The target is SsrA-binding protein.

Target sequence: MSKKNSKNKAGSNTIALNRSARHEYFIEEKIEAGLSLQGWEVKSLRAGKANISEAYVIFRDGEAYLFGSSFLPLQAASSHVVCDPTRTRKLLLSRRELDKLESLIARQGYTVVPLALYWKQCWVKVEIGLVKGKKEHDKREDTKAREWDREKARIMKNKHRG

Starting binder sequence: GLEDLSPEMLEYVKRAIKVVEKEKGNVDEYYAEKDGDEAVILVPGLRVLVFVDDDGEIYPTEMTEERAEELLEELQ

Predicted complex (target, then binder):
């Protein structure tokens, strides 16, 4: 027996999901943020033309921005508007939320990534996740190894030059 | 301004304002400008910008206080 109910349709208001996030990260906390958009971007989101899988949140000058999200412009977008699909977009969070997230990222090795992009009534919202890599230790060791490899190459060049 | 909008677009703007009032709060003042065949509405007290196309579809977005003040200055 099939009971397909619209009231149970997960993602009925969903625009985009970061499907790999639960696989890549331990999600410590989820926060709902607003998103400051241009008109063509809202039109693109209504058509479901968004990808947040490679996006993350950056913090600058006490504000938060969604970096690396891709909104595909609709063909009918106004010709006098520059439509950058990967424009960095400002997140709208309370001061308390911003201070908390910025402190945790700076001191505890957390990262903030978008988990979902969705409609709340007619407004675009993004659920962001305070996350920690499931293999964060391994990633840090890989980074240190790459940095050491670069430094070794630099040293070897100096020896040959000398 | 409102005076540049067709009667049809004015009706769309009124409907857009009702949506904003239902979802965000009371609208004490707003500014609307013609943008080709479309319209742009600024609701500075609620920090909302609404794009209205020629079919009457509404595309609202939120903004910061600083952005709202910039736009208000441009409209004055």
């Amino acid at each position: 027996m099939s009971k397909k109910n619209s009231k149970n349709k997960a993602g009925s208001n969903t625009i985009a999901l970061n499907r790999s996030a639960r696989h890549e990260y331990f999600i410590e906390e989820k926060i709902e943020a607003g998103l400051s958009l241009q008109g063509w971007e809202v039109k693109s989101l209504r058509a479901g033309k968004a990808n947040i899988s490679e996006a993350y949140v950056i913090f600058r000058d006490g504000e938060a921005y969604l970096f690396g999200s891709s909104f595909l412009p609709l063909q009918a977008a106004s010709s006098h508007v520059v439509c950058d699909p990967t424009r960095t977009r400002k997140l709208l969070l309370s001061r308390r939320e911003l201070d908390k997230l910025e402190s945790l990222i700076a001191r505890q090795g957390y990262t903030v990534v978008p988990l979902a992009l969705y409609w709340k009534q007619c407004w675009v919202k993004v659920e962001i996740g305070l996350v920690k890599g499931k293999k964060e230790h391994d990633k840090r060791e890989d980074t240190k190894a790459r940095e050491w490899d670069r430094e070794k190459a630099r040293i070897m060049k100096n020896k040959h030059r000398g | 301004g409102l005076e540049d909008l067709s009667p049809e677009m004015l009706e769309y703007v009124k409907r857009a304002i009702k949506v904003v009032e239902k979802e965000k709060g009371n609208v004490d003042e707003y500014y609307a400008e013609k943008d080709g065949d479309e319209a742009v509405i600024l609701v500075p007290g609620l920090r909302v910008l609404v794009f209205v196309d020629d079919d009457g579809e509404i595309y609202p977005t939120e903004m910061t206080e600083e952005r709202a003040e910039e736009l208000l200055e441009e409209l004055q």

All structures and binding effects described here are computed predictions, not experimental findings.

## Mutant 1: K24Y

With K24Y, the predicted affinity of the binder for the target falls. The change replaces a charged side chain in the binder's first helix with an aromatic one. Neither version docks reliably, so contacts cannot explain the drop. The starting sequence remains the working design, the best so far and the basis for the next mutant.

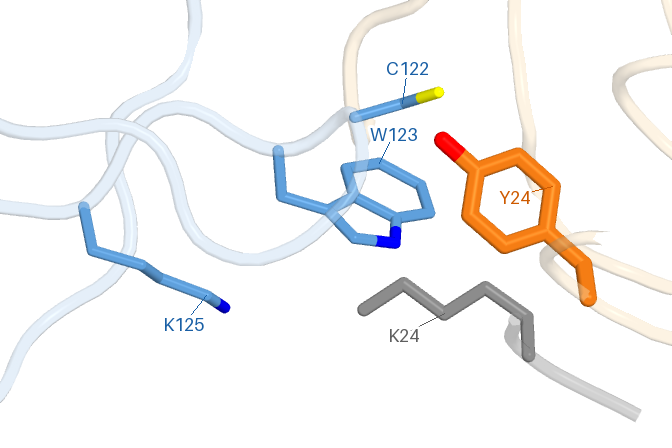
K24Y near target Cys122, Trp123 and Lys125, with the old side chain gray, the new one orange and target residues blue. Throughout, dashed lines are the polar contacts of just the one model drawn; the text counts only contacts that most of the models share.

## Mutant 2: F51Q and E62W

After F51Q and E62W, the binder is predicted to hold the target more loosely than the working design does. Its third strand loses an aromatic ring and its fourth gains one, but its placement remains uncertain. Neither change is kept.

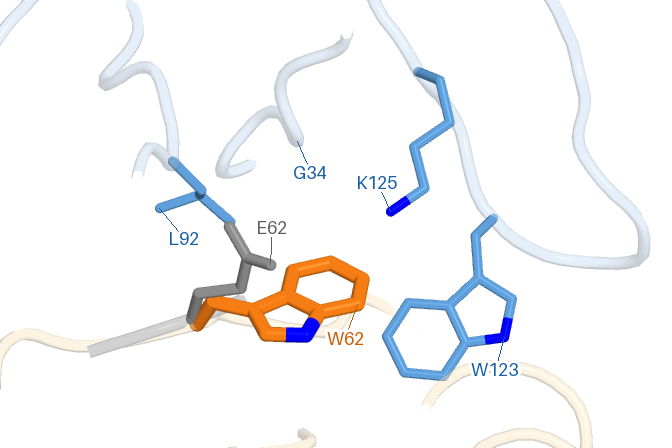
E62W near target Gly34, Leu92, Trp123 and Lys125, with the old binder laid onto the new pose.

## Mutant 3: I58D and E62P

The I58D/E62P mutant is modelled to bind worse and is dropped. Aspartate and proline are both poor strand formers and may unsettle the binder's fourth strand, though there is no dependable complex in which to check this.

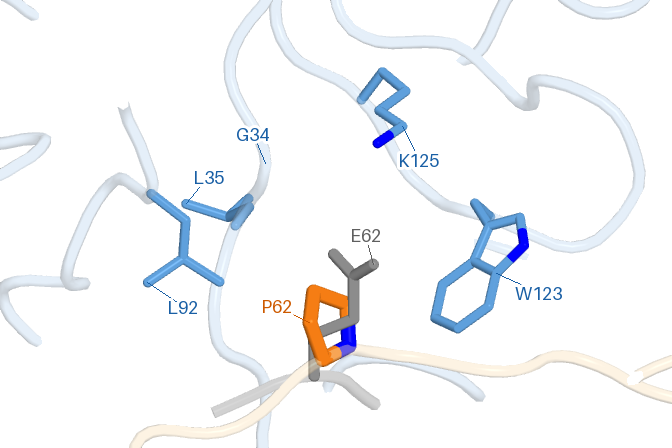
E62P near target Gly34, Leu35, Leu92, Trp123 and Lys125.

## Mutant 4: Y59R and T61W

With Y59R and T61W, computed affinity decreases, and the pair is discarded. The changes add positive charge and bulk to the binder's fourth strand without producing a well-defined binding mode.

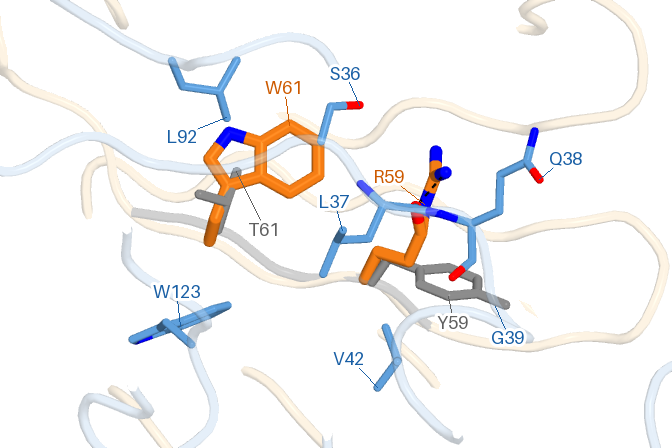
Y59R and T61W near target Ser36 to Gly39, Val42, Leu92 and Trp123, with the old binder laid onto the new pose.

## Mutant 5: K24R and P60R

After K24R and P60R, the predicted hold is weaker than that of the working design, which stays in place. The binder's first helix keeps its charge, while its fourth strand trades proline for a long, basic side chain. Docking is still unresolved.

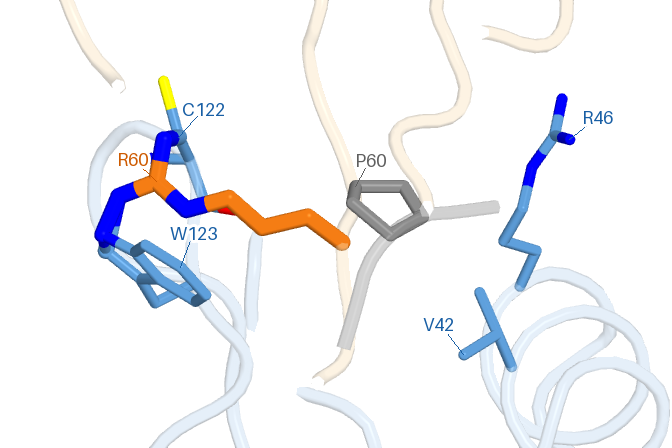
P60R near target Val42, Arg46, Cys122 and Trp123.

## Mutant 6: I58V and E62A

The I58V/E62A mutant is expected to bind less well and is set aside. Both changes shorten side chains on the binder's fourth strand, and E62A also removes a negative charge. No trustworthy interface emerges to explain the loss.

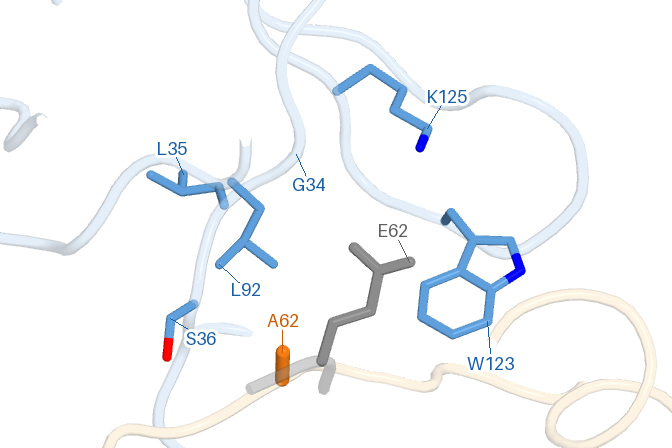
E62A near target Gly34, Leu35, Ser36, Leu92, Trp123 and Lys125.

## Mutant 7: K24R

With K24R alone, predicted affinity stays about where it was, and the change is not adopted. The helix retains its positive charge, and the binder still lacks a settled position. This neutral result suggests that P60R is behind the decline in mutant 5.

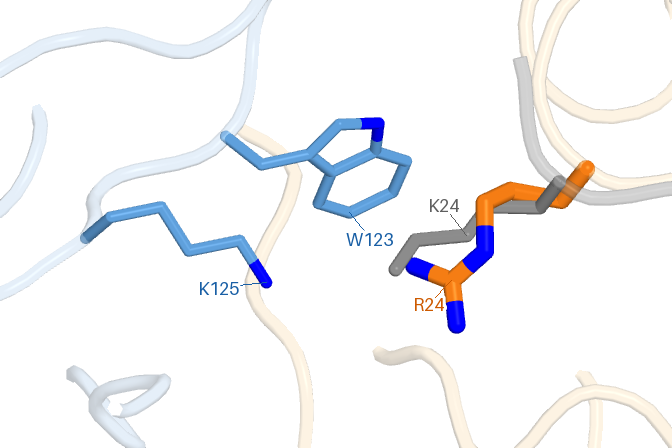
K24R near target Trp123 and Lys125.

## Mutant 8: P60G

After P60G, the binder is predicted to hold the target far more tightly, and this mutant becomes the working design. A well-defined complex now appears, in which Gly60 of the binder's fourth strand forms backbone-to-backbone hydrogen bonds with target Cys122 and Val124.

Proline lacks the amide hydrogen used in this kind of strand pairing. Arginine has one but does not help in mutant 5, so glycine's lack of a side chain probably matters too, letting the backbones approach closely.

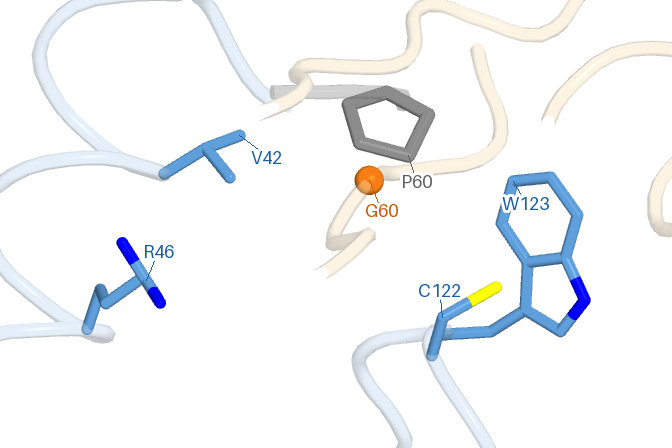
P60G near target Val42, Arg46, Cys122 and Trp123.

## Mutant 9: F51D and M63Y

The F51D/M63Y mutant binds worse in the prediction and is rejected. On the binder's third strand, Phe51 rests against target Gly39, Val42 and Lys43. Asp51 gives up the Gly39 contact and forms salt bridges with target Lys43 and Arg46. Binder loop residue 63 only grazes the target as either methionine or tyrosine.

Elsewhere, binder Asp53 and Glu57 lose their salt bridges to target Arg46, binder Tyr59 leaves target Val42, and binder Arg67 nears the like-charged target Arg87. New contacts from binder Thr61 and Glu62 do not compensate. Asp51 may simply displace existing charge pairs while sacrificing hydrophobic cover.

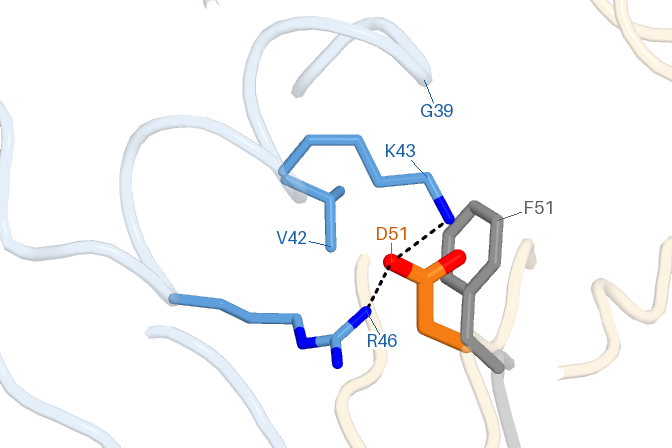
F51D near target Gly39, Val42, Lys43 and Arg46.

## Mutant 10: F51G and D53L

With F51G and D53L, modelled affinity falls sharply, and neither change is retained. The binder's third strand loses both the ring that covers target Gly39, Val42 and Lys43 and the carboxylate that pairs with target Arg46. The complex is no longer reliably defined, which suggests that at least one of these interactions helps anchor it.

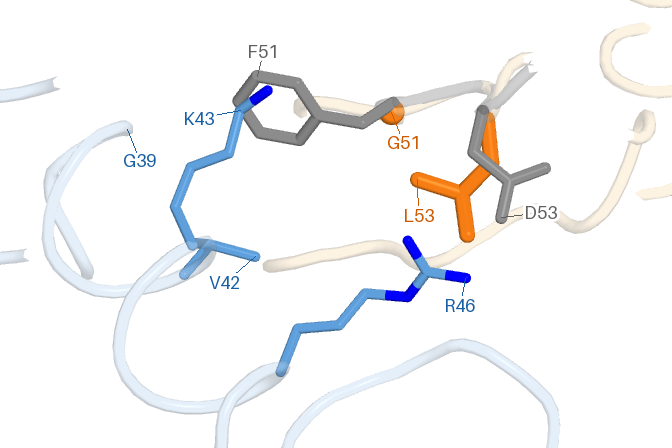
D53L and F51G near target Gly39, Val42, Lys43 and Arg46, with the mutant laid onto the earlier design's pose.

## Mutant 11: I58V and T64P

After I58V and T64P, the computed hold is much looser, so the working design stands. Binder Val58 preserves the contact that Ile58 makes with target Cys122. In the binder's loop, Thr64 lies against target Lys90 and hydrogen-bonds through its backbone to target Ser36, whereas Pro64 merely brushes Ser36.

Binder Gly60 also loses its bond to target Val124, although binder Thr61 gains one to the backbone of target Leu37. Proline may distort the loop and neighbouring strand, but its effect is not isolated.

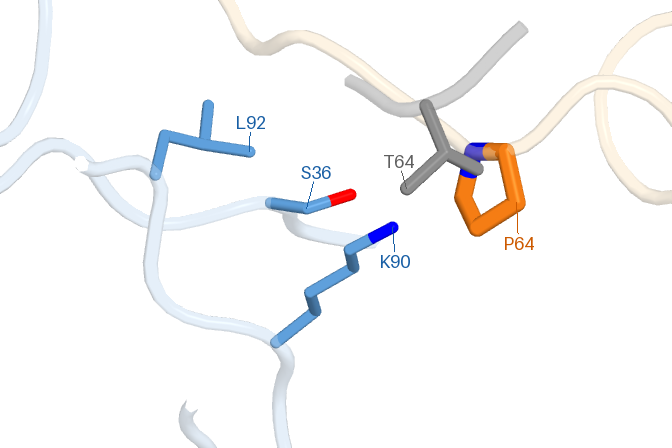
T64P near target Ser36, Lys90 and Leu92.

## Mutant 12: G60P and R67H

The G60P/R67H mutant is predicted to bind far worse and is abandoned. Reliable docking disappears, along with the backbone bonds from binder Gly60 to target Cys122 and Val124. Arg67, in the binder's second helix, has only marginal contacts to lose, with target Ser36, Gln38 and Gly39. The return of proline, which reverses mutant 8, is the likely cause.

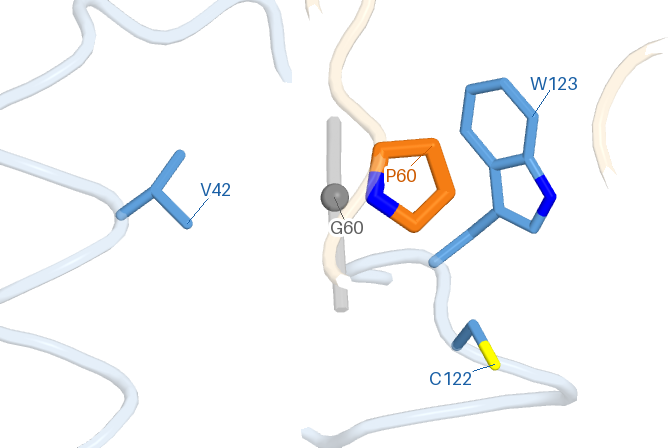
G60P near target Val42, Cys122 and Trp123.

## Mutant 13: T64A and R67E

With T64A and R67E, predicted affinity rises, and both enter the working design. Binder Ala64 keeps the backbone hydrogen bond to target Ser36 but gives up threonine's contact with target Lys90. Where binder Arg67 only skims the surface, Glu67 hydrogen-bonds to target Ser36 and forms a salt bridge with target Arg87. Reversing the charge beside this basic residue plausibly explains the gain, though neither change is tested alone.

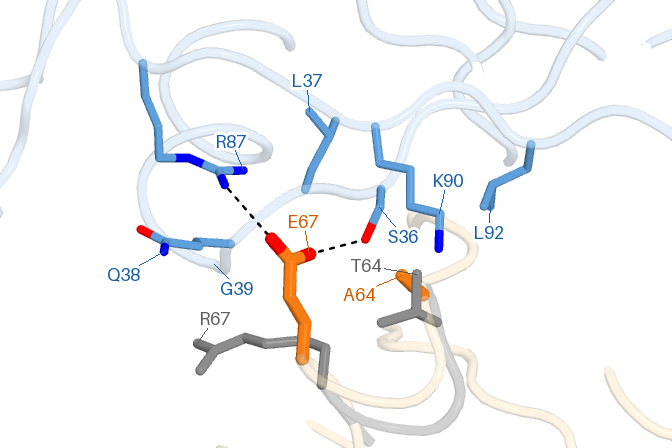
T64A and R67E near target Ser36 to Gly39, Arg87, Lys90 and Leu92.

## Mutant 14: V20S

After V20S, the binder is expected to hold on about as tightly as the working design, which keeps its valine. Val20, in the binder's first helix, leans on target Trp123, while the smaller, polar serine hardly reaches it. This hydrophobic contact appears dispensable.

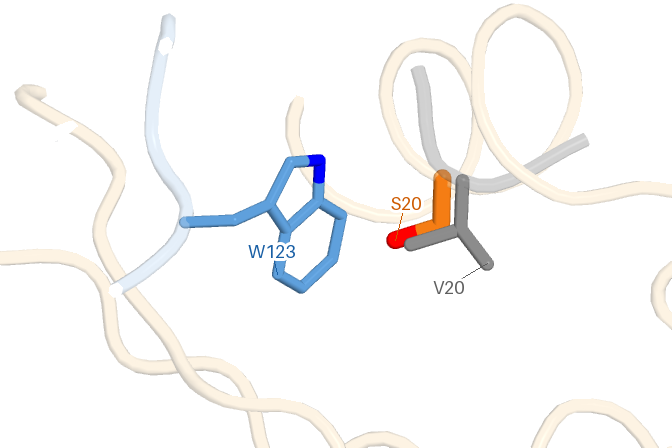
V20S near target Trp123.

## Mutant 15: E66L

The E66L mutant is computed to bind much worse and is dropped. Glu66, in the binder's second helix, forms a salt bridge with target Lys90, whereas leucine makes no lasting contact.

The interface also shifts. Binder Thr61 and Glu62 gain hydrogen bonds around target Ser36 and Leu37, but binder Val20 and Val50 leave target Trp123, and binder Glu38 loses its salt bridge to target Lys43. Leaving Lys90 without a nearby acidic residue may contribute to the loss.

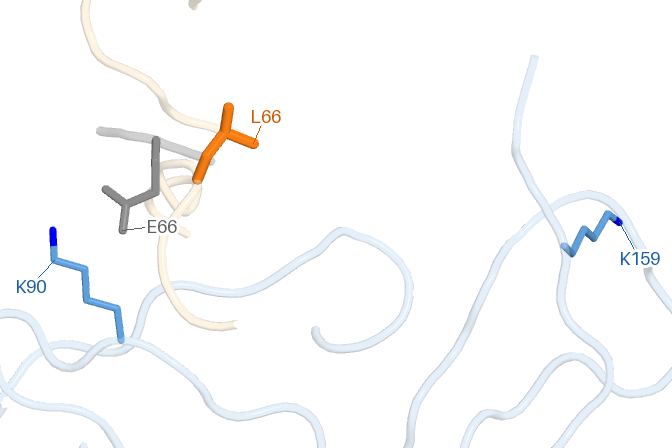
E66L near target Lys90 and Lys159.

## Mutant 16: K24M and M63I

With K24M and M63I, predicted affinity drops steeply, and both are discarded. Binder Met24 keeps lysine's contact with target Trp123 and removes a positive charge close to target Lys125. Binder Ile63, like methionine, makes only glancing contact with target Ser36, Leu37 and Leu92. These contacts do not explain the outcome.

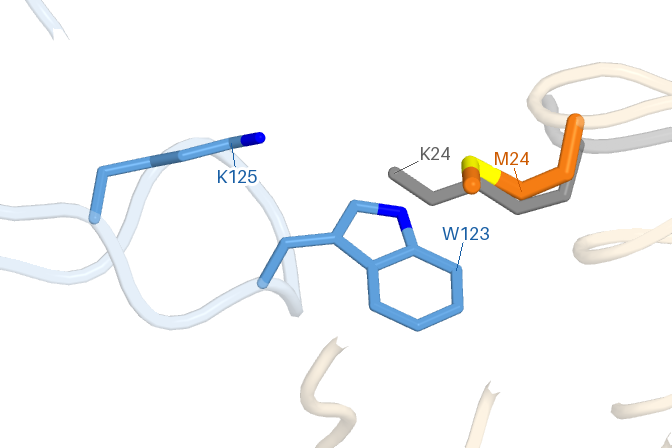
K24M near target Trp123 and Lys125.

## Mutant 17: K24E and E62S

After K24E and E62S, the modelled grip is looser than that of the working design, which is retained. Binder Glu24 stays against target Trp123, adds a hydrogen bond to it and removes the like-charge pairing with target Lys125. However, binder Glu62's salt bridge to Lys125 is lost, and Ser62 only brushes target Leu35, Ser36, Leu37 and Leu92. Shortening this strand residue may cost more than the helix change returns.

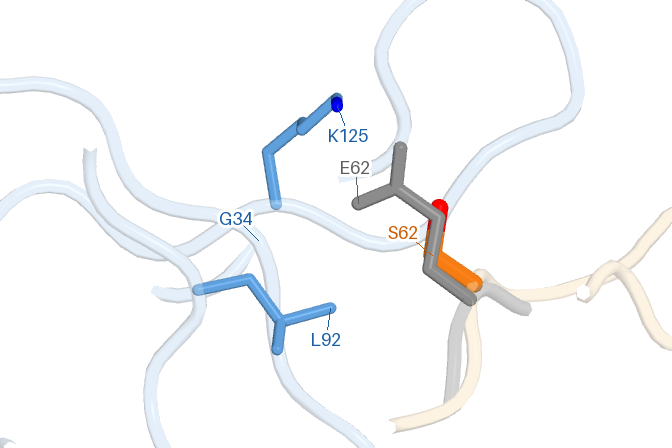
E62S near target Gly34, Leu92 and Lys125.

## Mutant 18: A64E and E66V

The A64E/E66V mutant is predicted to bind better and is kept. Binder Glu64 loses alanine's backbone bond to target Ser36 but lies against target Lys90. Binder Val66 forfeits the salt bridge to Lys90 and has no stable target contact.

Binder Thr61 and Glu62 gain hydrogen bonds to the backbone of target Leu37, and Glu62 settles against target Leu92. As in mutant 15, binder Val20 and Val50 leave target Trp123, and binder Glu38 parts from target Lys43. Since these shifts are so similar, the opposite outcome may reflect Glu64 keeping an acid near Lys90, although valine could also suit position 66 better than leucine.

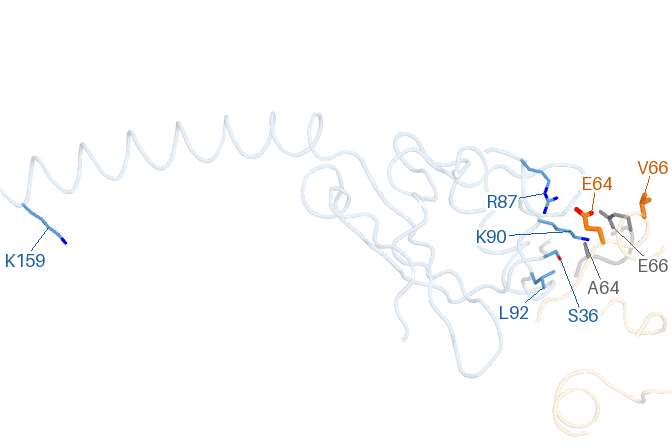
A64E and E66V near target Ser36, Arg87, Lys90, Leu92 and Lys159.

## Final design and target preferences

Mutant 18 is the best design overall, with a confidently modelled interface and far better predicted binding than the start. Its net changes are P60G, T64E, E66V and R67E.

Final binder sequence: GLEDLSPEMLEYVKRAIKVVEKEKGNVDEYYAEKDGDEAVILVPGLRVLVFVDDDGEIYGTEMEEVEAEELLEELQ

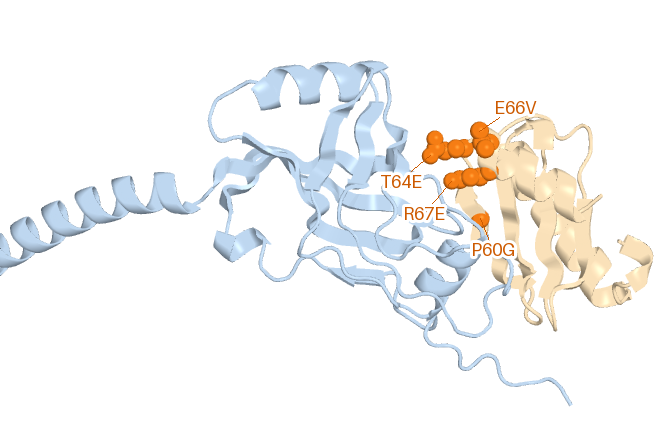
The final complex, with the target pale blue, the binder pale orange and side chains that differ from the start shown as orange spheres.

The predictions favor a binder whose strand pairs directly with the target backbone. Glycine at binder position 60, bonded to target Cys122, is the clearest requirement, and binder Thr61 and Glu62 extend the hydrogen bonding to target Leu37.

Nonpolar and aromatic side chains flank this strand pairing. Binder Phe51 covers target Gly39, Val42 and Lys43, Ile58 meets target Cys122, and Tyr59 lies against target Arg46 and Trp119. Target Trp123 contacts binder Val48 and Lys24 and hydrogen-bonds to binder Glu23.

At the basic rim, the predictions favor acids. Binder Asp35, Glu38 and Glu67 form salt bridges with target Lys43, Arg46 and Arg87, respectively, and binder Glu64 sits against target Lys90.

They disfavor proline at binder position 60 and removing the acid at 66 without supplying another nearby. Less certainly, because the evidence comes from paired changes, they also disfavor arginine at 60, proline at 64, and replacing binder Phe51 or Glu62.